# Substitutions in a minibinder against Hcp

A tyrosine lay at the centre of this site, on a β-strand available for backbone pairing, beside a short hydrophobic helix and an acidic loop. The target was Hcp, the type VI secretion system needle protein, from Bacteroidota.

Target sequence: MVLSAKLHIEGHQNEKEGIHLLSCDFRFFQETDQKGLPTSKVHGGLVDISFASVDDNEIIQWMISEDADKNGKISFSGDNNTKPFKTLEFKDARLISYRENFTDQSQMITYLSISIRTINISGVKYSNTWLGYK

Starting 92-residue minibinder: DEPRYLVFVDERRSDKGNYHLEMIKMRLPPDATEDEIRELADAQRRRFAREAAEADEPLRFSALVLTRDGPSLIHSVSDDDDDDRPSLFLVR

Computed backbone of the complex, before any changes:
């Protein structure tokens, strides 16, 4: 079972060590009619994550930069920690929601929503068609 | 430099050290009118205002356009008339 997940963003100061995630959620879906027949293409590429806030401004800069696409991966590991048993690789990811919150009843936690052009989950690839990408 | 994205910001800080920053990005529709952009901003501001009221904190709302030259502020509303603290997301 998954006991840990780490986020690695290319060019980020913690790229090699990764950022330890508190949560990671992604899904694929299709729209359907009232009888359950699909009426759309498969939608995917949205990932929601959270982590204990890190002391740097690179992620905020990613959020507010017009051309900020990032590549990276999320690795999921079990008890042995020697080899991830699932990897989500992402290319051309855009940060679409950033939330950071602290109260006297919680540590400071950062929540991100990421929209991804190309996801590869352990070899299974999904790509969105975005204007201006090859 | 045509704008491509809007970012809506809810930044709340209390004197007791509670802290909330939320930014939501959406693509600026290529044919959006000034009125449509204002309606999008108002809808998001109202959502943030409800959350601020639930937290008993004053709202500090900003709307930014992202351009090649960086973010540009196009709208802001603050419930605290005397709040002149600099925005945390625009300082180092």
């Amino acid at each position: 079972m998954v006991l840990s997940a780490k986020l690695h963003i290319e060019g980020h100061q913690n790229e090699k060590e990764g950022i330890h995630l508190l949560s990671c959620d992604f899904r694929f879906f299709q729209e359907t009619d009232q009888k359950g027949l699909p009426t759309s293409k498969v939608h995917g590429g949205l990932v929601d994550i959270s982590f204990a806030s890190v002391d740097d401004n690179e992620i905020i800069q990613w959020m507010i930069s017009e051309d900020a696409d990032k590549n990276g991966k999320i690795s999921f590991s079990g008890d042995n920690n020697t080899k991830p048993f699932k990897t989500l690789e992402f290319k051309d990811a855009r940060l679409i929601s950033y939330r950071e919150n602290f109260t006297d009843q919680s540590q400071m936690i950062t929540y991100l929503s990421i929209s991804i052009r190309t996801i590869n989950i352990s070899g299974v690839k999904y790509s969105n068609t975005w204007l201006g990408y090859k | 430099d045509e704008p491509r994205y809007l970012v809506f910001v809810d930044e709340r800080r209390s004197d007791k050290g509670n802290y909330h920053l939320e930014m939501i990005k959406m693509r600026l529709p290529p044919d959006a009118t000034e009125d449509e952009i204002r309606e999008l901003a108002d809808a998001q501001r109202r959502r943030f205002a409800r959350e601020a009221a639930e937290a008993d904190e004053p709202l500090r709302f900003s709307a930014l356009v992202l351009t090649r030259d960086g973010p540009s502020l196009i709208h802001s509303v603050s419930d605290d008339d005397d709040d002149d603290r600099p925005s945390l997301f625009l300082v180092r």

All structures and binding effects here were computed, and none was measured in a laboratory.

The binder's second strand paired with the target strand carrying that tyrosine, Y98. Each mutant was compared with the parent, meaning the best design up to that point. Residues belong to the binder unless identified as the target's.

## M23->I and I24->K

On the pairing strand, M23 packed against target I60, M63 and Y98, while I24 only grazed the target. The mutant was expected to reduce affinity. I23 kept the backbone hydrogen bond to target Y98 but lost target I60, perhaps through shorter reach. K24 remained peripheral.

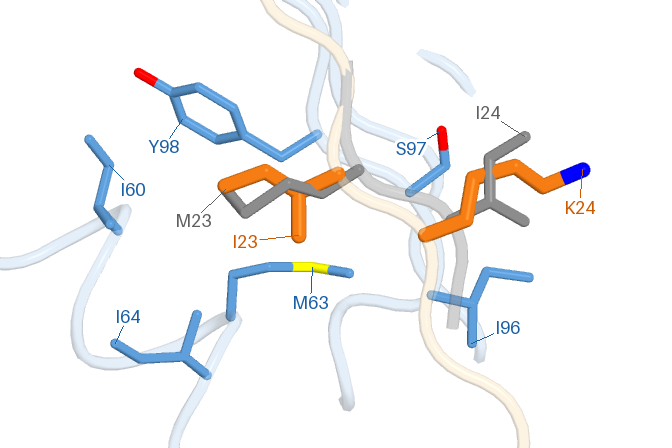
M23->I and I24->K near target I60, M63 and Y98, with old side chains gray, new ones orange and target residues blue. In every panel, a dashed line is a polar contact in that particular model; a bond that most other predictions lack is treated as absent in the text.

## K25->R and P71->D

K25 hydrogen-bonded to the backbone of target M63 and L95 and lay against target M63 and I96. P71, on the fourth strand, brushed target I64. Predicted affinity fell. R25 bonded to target S65 in place of L95 and stopped packing on target I96, suggesting that its broader tip fitted less well. D71 made no lasting contact.

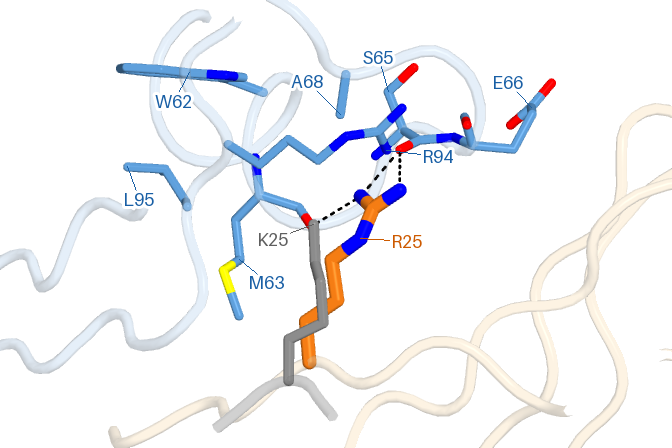
K25->R near target M63, S65 and L95.

## R4->Y and Y19->W

R4, on the first strand, formed salt bridges with target E66 and D67, while Y19, on the pairing strand, rested on target E100. Affinity was expected to stay about the same. Y4 lost the bridges, and W19 added contact with target M108. These effects may have cancelled, or neither mattered much.

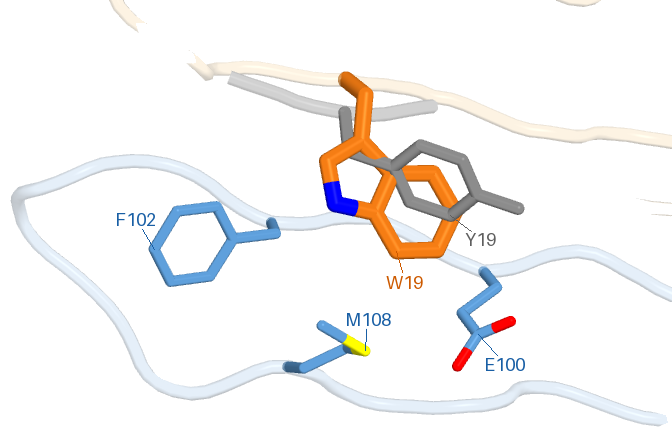
Y19->W near target E100, F102 and M108.

## Y5->R and P71->S

Y5, on the first strand, packed against target R94 and hydrogen-bonded to it, and P71 skimmed target I64. This pair was expected to weaken binding. R5 set a positive charge beside target R94, probably causing repulsion, and S71 lost touch with the target.

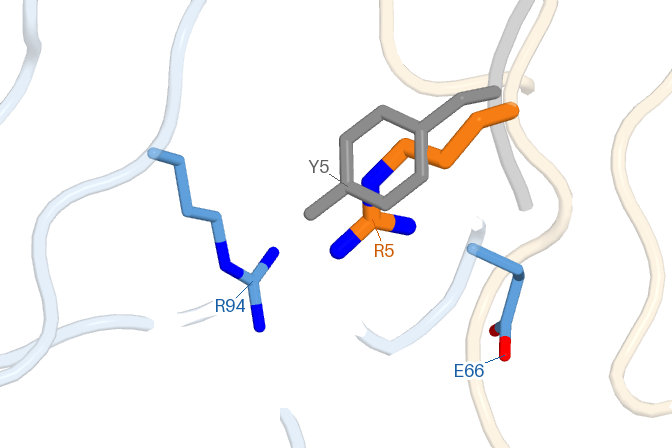
Y5->R near target E66 and R94.

## I24->W and R27->L

I24 lightly touched target M63, I96 and S97, whereas R27, farther along the strand, had no persistent contact. The expected result was reduced affinity. W24 settled against target S97, but Y19 lost target E100 and M23 lost target I60. The contacts offered no clear explanation.

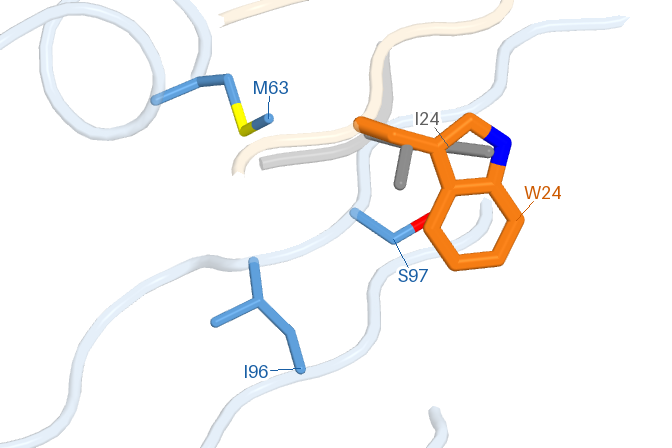
I24->W near target M63, I96 and S97.

## Y5->E and M26->Q

Y5 leaned on target R94, and M26, on the pairing strand, made no steady contact. The mutant was expected to enhance affinity, and it became the parent.

E5 formed a salt bridge with target R94 and a hydrogen bond to the backbone of target D67, despite that residue's like charge. R27 also bridged to target D67, while M23 slipped off target I60. Charge complementarity was the likely benefit, although Q26, still out of contact, could have contributed.

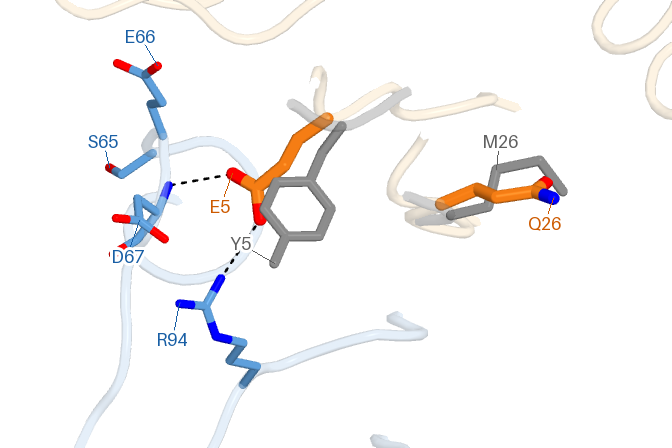
Y5->E and M26->Q near target D67 and R94.

## L21->V, R47->K and P71->H

L21, on the pairing strand, packed against target Y98, and P71 now sat against target I64. R47, in the first helix, was not in contact. A large drop in affinity was predicted. V21 touched target E100 instead of Y98, and H71 left target I64. Losing both hydrophobic contacts was a plausible cause.

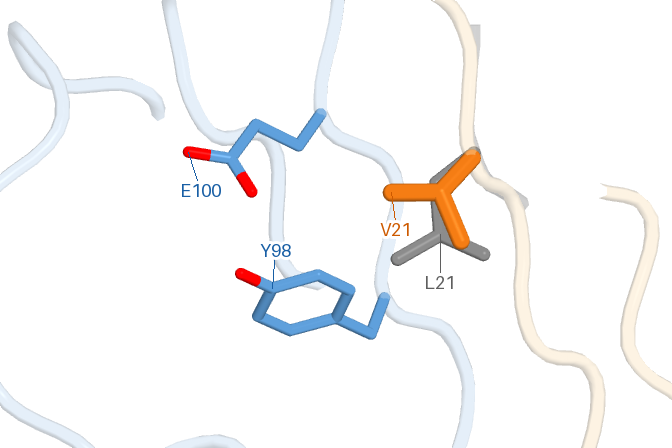
L21->V near target Y98 and E100.

## N18->L and M23->F

N18, early in the pairing strand, touched target T103, and M23 lay on target M63 and Y98. Together the substitutions were expected to reduce affinity sharply. L18 kept its contact and F23 added target I64, but L21 lost target Y98 and P71 lost target I64. The rigid ring may have displaced its neighbours.

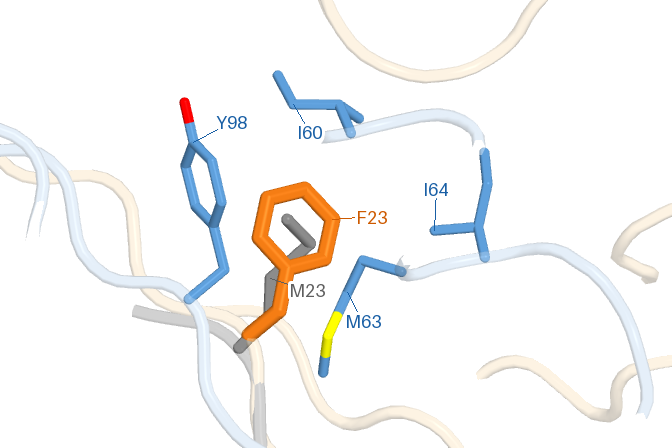
M23->F near target M63, I64 and Y98.

## Y19->L, K25->E and T67->F

Y19 paired with the backbone of target F102, K25 bonded to target M63 and L95, and the loop residue T67 grazed target E66. Expected affinity fell steeply, and no reliable binding arrangement emerged. Backbone carbonyls suit a lysine donor but not glutamate, which may explain part of the loss.

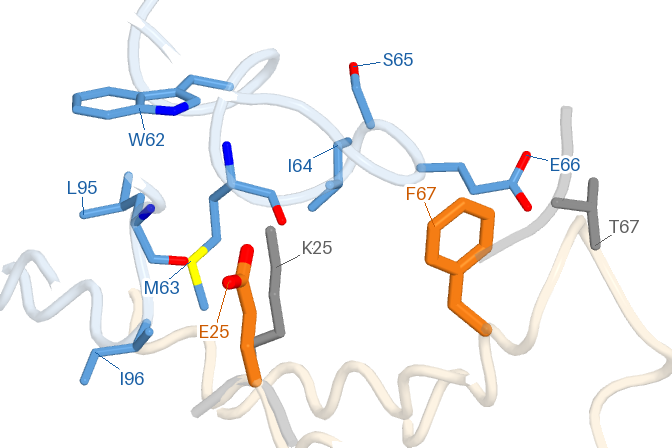
K25->E and T67->F laid onto the parent's pose, near target M63, E66 and L95.

## N18->F, E22->I and I24->L

Along the pairing strand, N18 touched target T103, E22 touched target R99, and I24 was marginal. Weaker binding was predicted. F18 added target D104 and the other two kept their contacts, but H20 lost target R99 and R27 lost its salt bridge. Greasy side chains perhaps suited this polar stretch poorly.

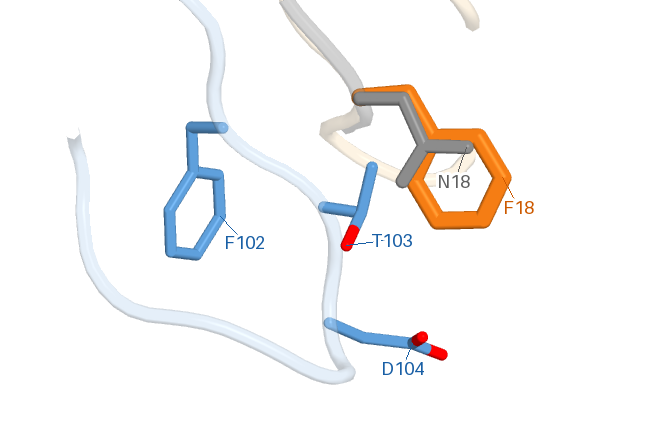
N18->F near target F102, T103 and D104.

## E2->A, E5->R and L21->M

E2, in the N-terminal loop, lay near the like charge of target E66. E5 bridged to target R94, and L21 covered target Y98. The mutant was expected to reduce affinity greatly. A2 removed a repulsion and M21 kept leucine's contacts, so suspicion fell on R5, which turned attraction to target R94 into repulsion.

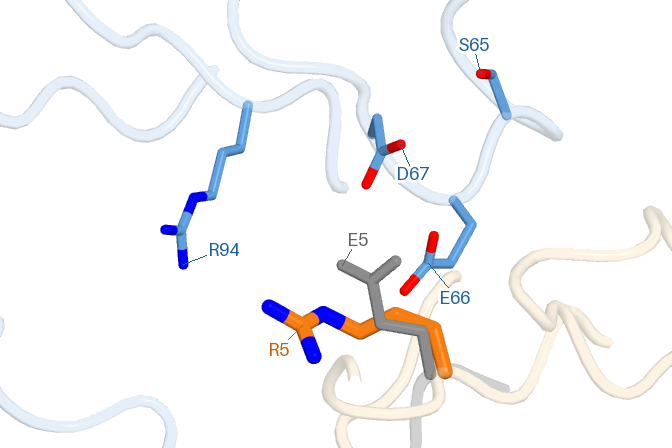
E5->R near target D67 and R94.

## M23->Y and L66->Y

M23 packed on target M63 and Y98, and L66, on the third strand, met target I64 and E66. Computed affinity was much lower. Y23 exchanged target Y98 for I64, and Y66 lost its contacts. Both rings may have been too bulky beside the target helix.

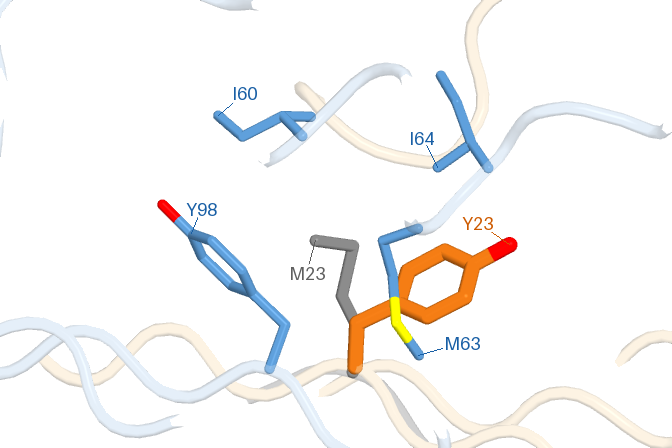
M23->Y near target M63, I64 and Y98.

## H20->F, L21->K and E22->D

H20 and E22 both lay against target R99, with L21 between them facing target Y98. These substitutions were expected to reduce affinity. F20 added packing on target N101 and D22 stayed on target R99. K21 kept its backbone pairing but left target Y98, probably the costly change.

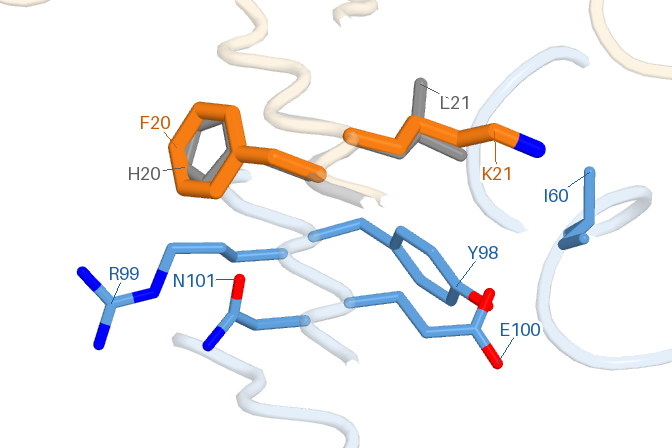
L21->K and H20->F near target Y98, R99 and N101.

## L21->K, L66->A and P71->H

L21 contacted target Y98, while L66 and P71 shared target I64. The prediction was a severe loss of affinity. All three hydrophobic contacts disappeared. The loss exceeded that of the previous K21 mutant, suggesting that covering target I64 mattered too.

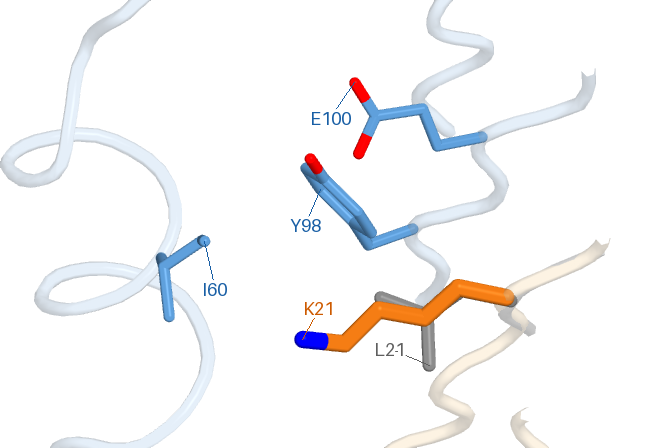
L21->K near target I60, Y98 and E100.

## L21->P, M23->V and T67->S

L21 and M23 paired with the backbone of target E100 and Y98, and T67 brushed target E66. Affinity was expected to plunge, and the complex could not be modelled with confidence. Proline has no backbone amide hydrogen, so P21 probably disrupted the strand pairing.

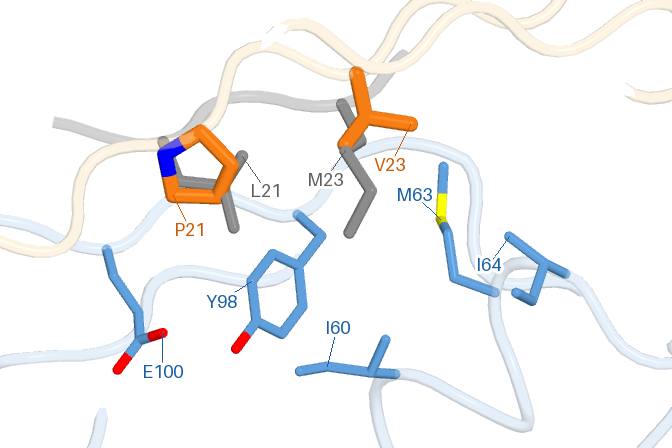
M23->V and L21->P near target M63, Y98 and E100.

## E2->R and M23->E

E2 sat near target E66, and M23 rested on target M63 and Y98. Far weaker binding was expected, with no dependable placement of the binder. Burying a carboxylate against that hydrophobic patch likely outweighed any attraction between R2 and the target's acidic loop.

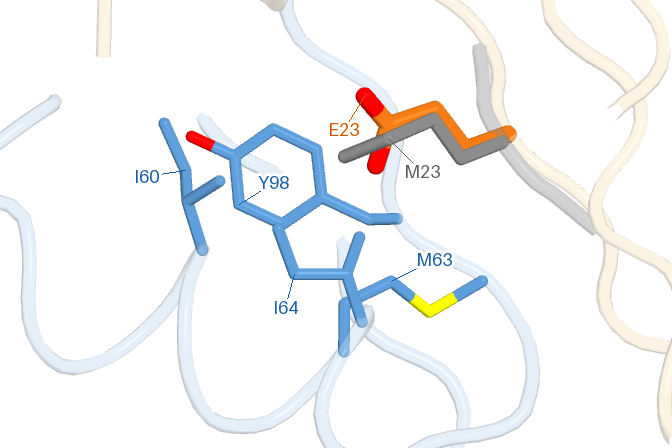
M23->E near target I60, M63, I64 and Y98.

## D10->G, I74->L and F89->R

D10 on the first strand, I74 on the fourth and F89 in the C-terminal loop all lacked steady target contacts. Enhanced affinity was expected, and this mutant became the parent.

R89 packed against target I60 and formed a salt bridge with target E100, and M23 regained target I60. Arginine's long aliphatic stem and charged tip plausibly suited this mixed surface. G10 and L74 stayed out of contact, but indirect effects could not be excluded.

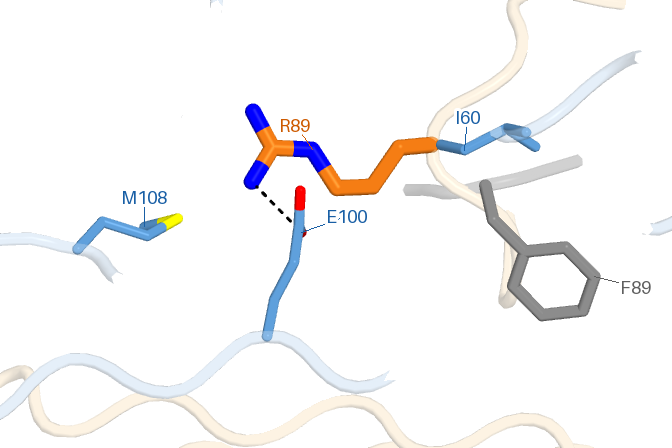
F89->R near target I60, E100 and M108.

## E22->A, I24->V and L66->F

E22 touched target R99, I24 remained marginal, and L66 packed on target I64 and E66. The mutant was expected to reduce affinity substantially. A22 and V24 kept their contacts and F66 added target S65, but K25 lost its bond to target L95 and H20 left target R99. Crowding by the ring, or removal of an acid beside target R99, may have been responsible.

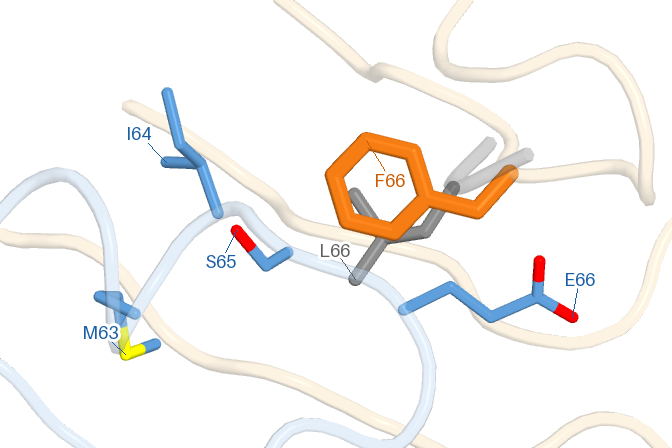
L66->F near target I64, S65 and E66.

## The final design and the target's preferences

The best design carried Y5->E, M26->Q, D10->G, I74->L and F89->R. It had a confidently modelled interface and was expected to bind far better than the starting design.

Final sequence: DEPRELVFVGERRSDKGNYHLEMIKQRLPPDATEDEIRELADAQRRRFAREAAEADEPLRFSALVLTRDGPSLLHSVSDDDDDDRPSLRLVR

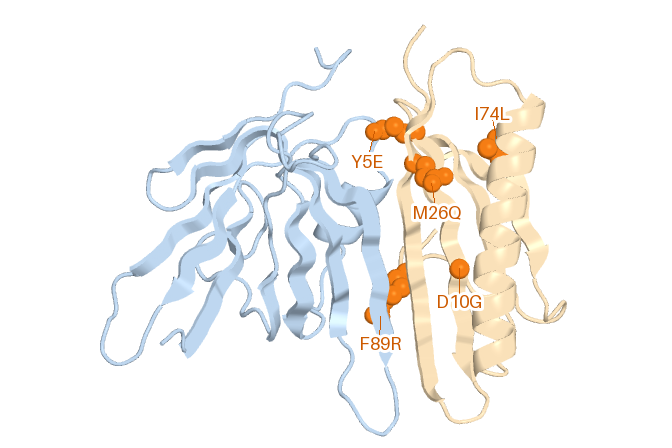
The final complex, with the target pale blue, the binder pale orange and side chains that differ from the start as orange spheres.

The predictions favored an intact pairing strand, with binder positions 19, 21, 23 and 25 hydrogen-bonded to the backbone of target F102, E100, Y98 and I96. They favored leucine at 21 and flexible methionine at 23 against target Y98 and the neighbouring helix, lysine at 25 for backbone carbonyls, and compact L66 and P71 over target I64. Around this core, they favored glutamate at 5 opposite target R94 and arginine at 89 opposite target E100.

Because substitutions always came in groups, each preference remained an inference. On that basis, the predictions argued against a positive charge at 5, proline in the pairing strand, charges at 21 or 23, an acid at 25, and aromatic rings at 23 or 66.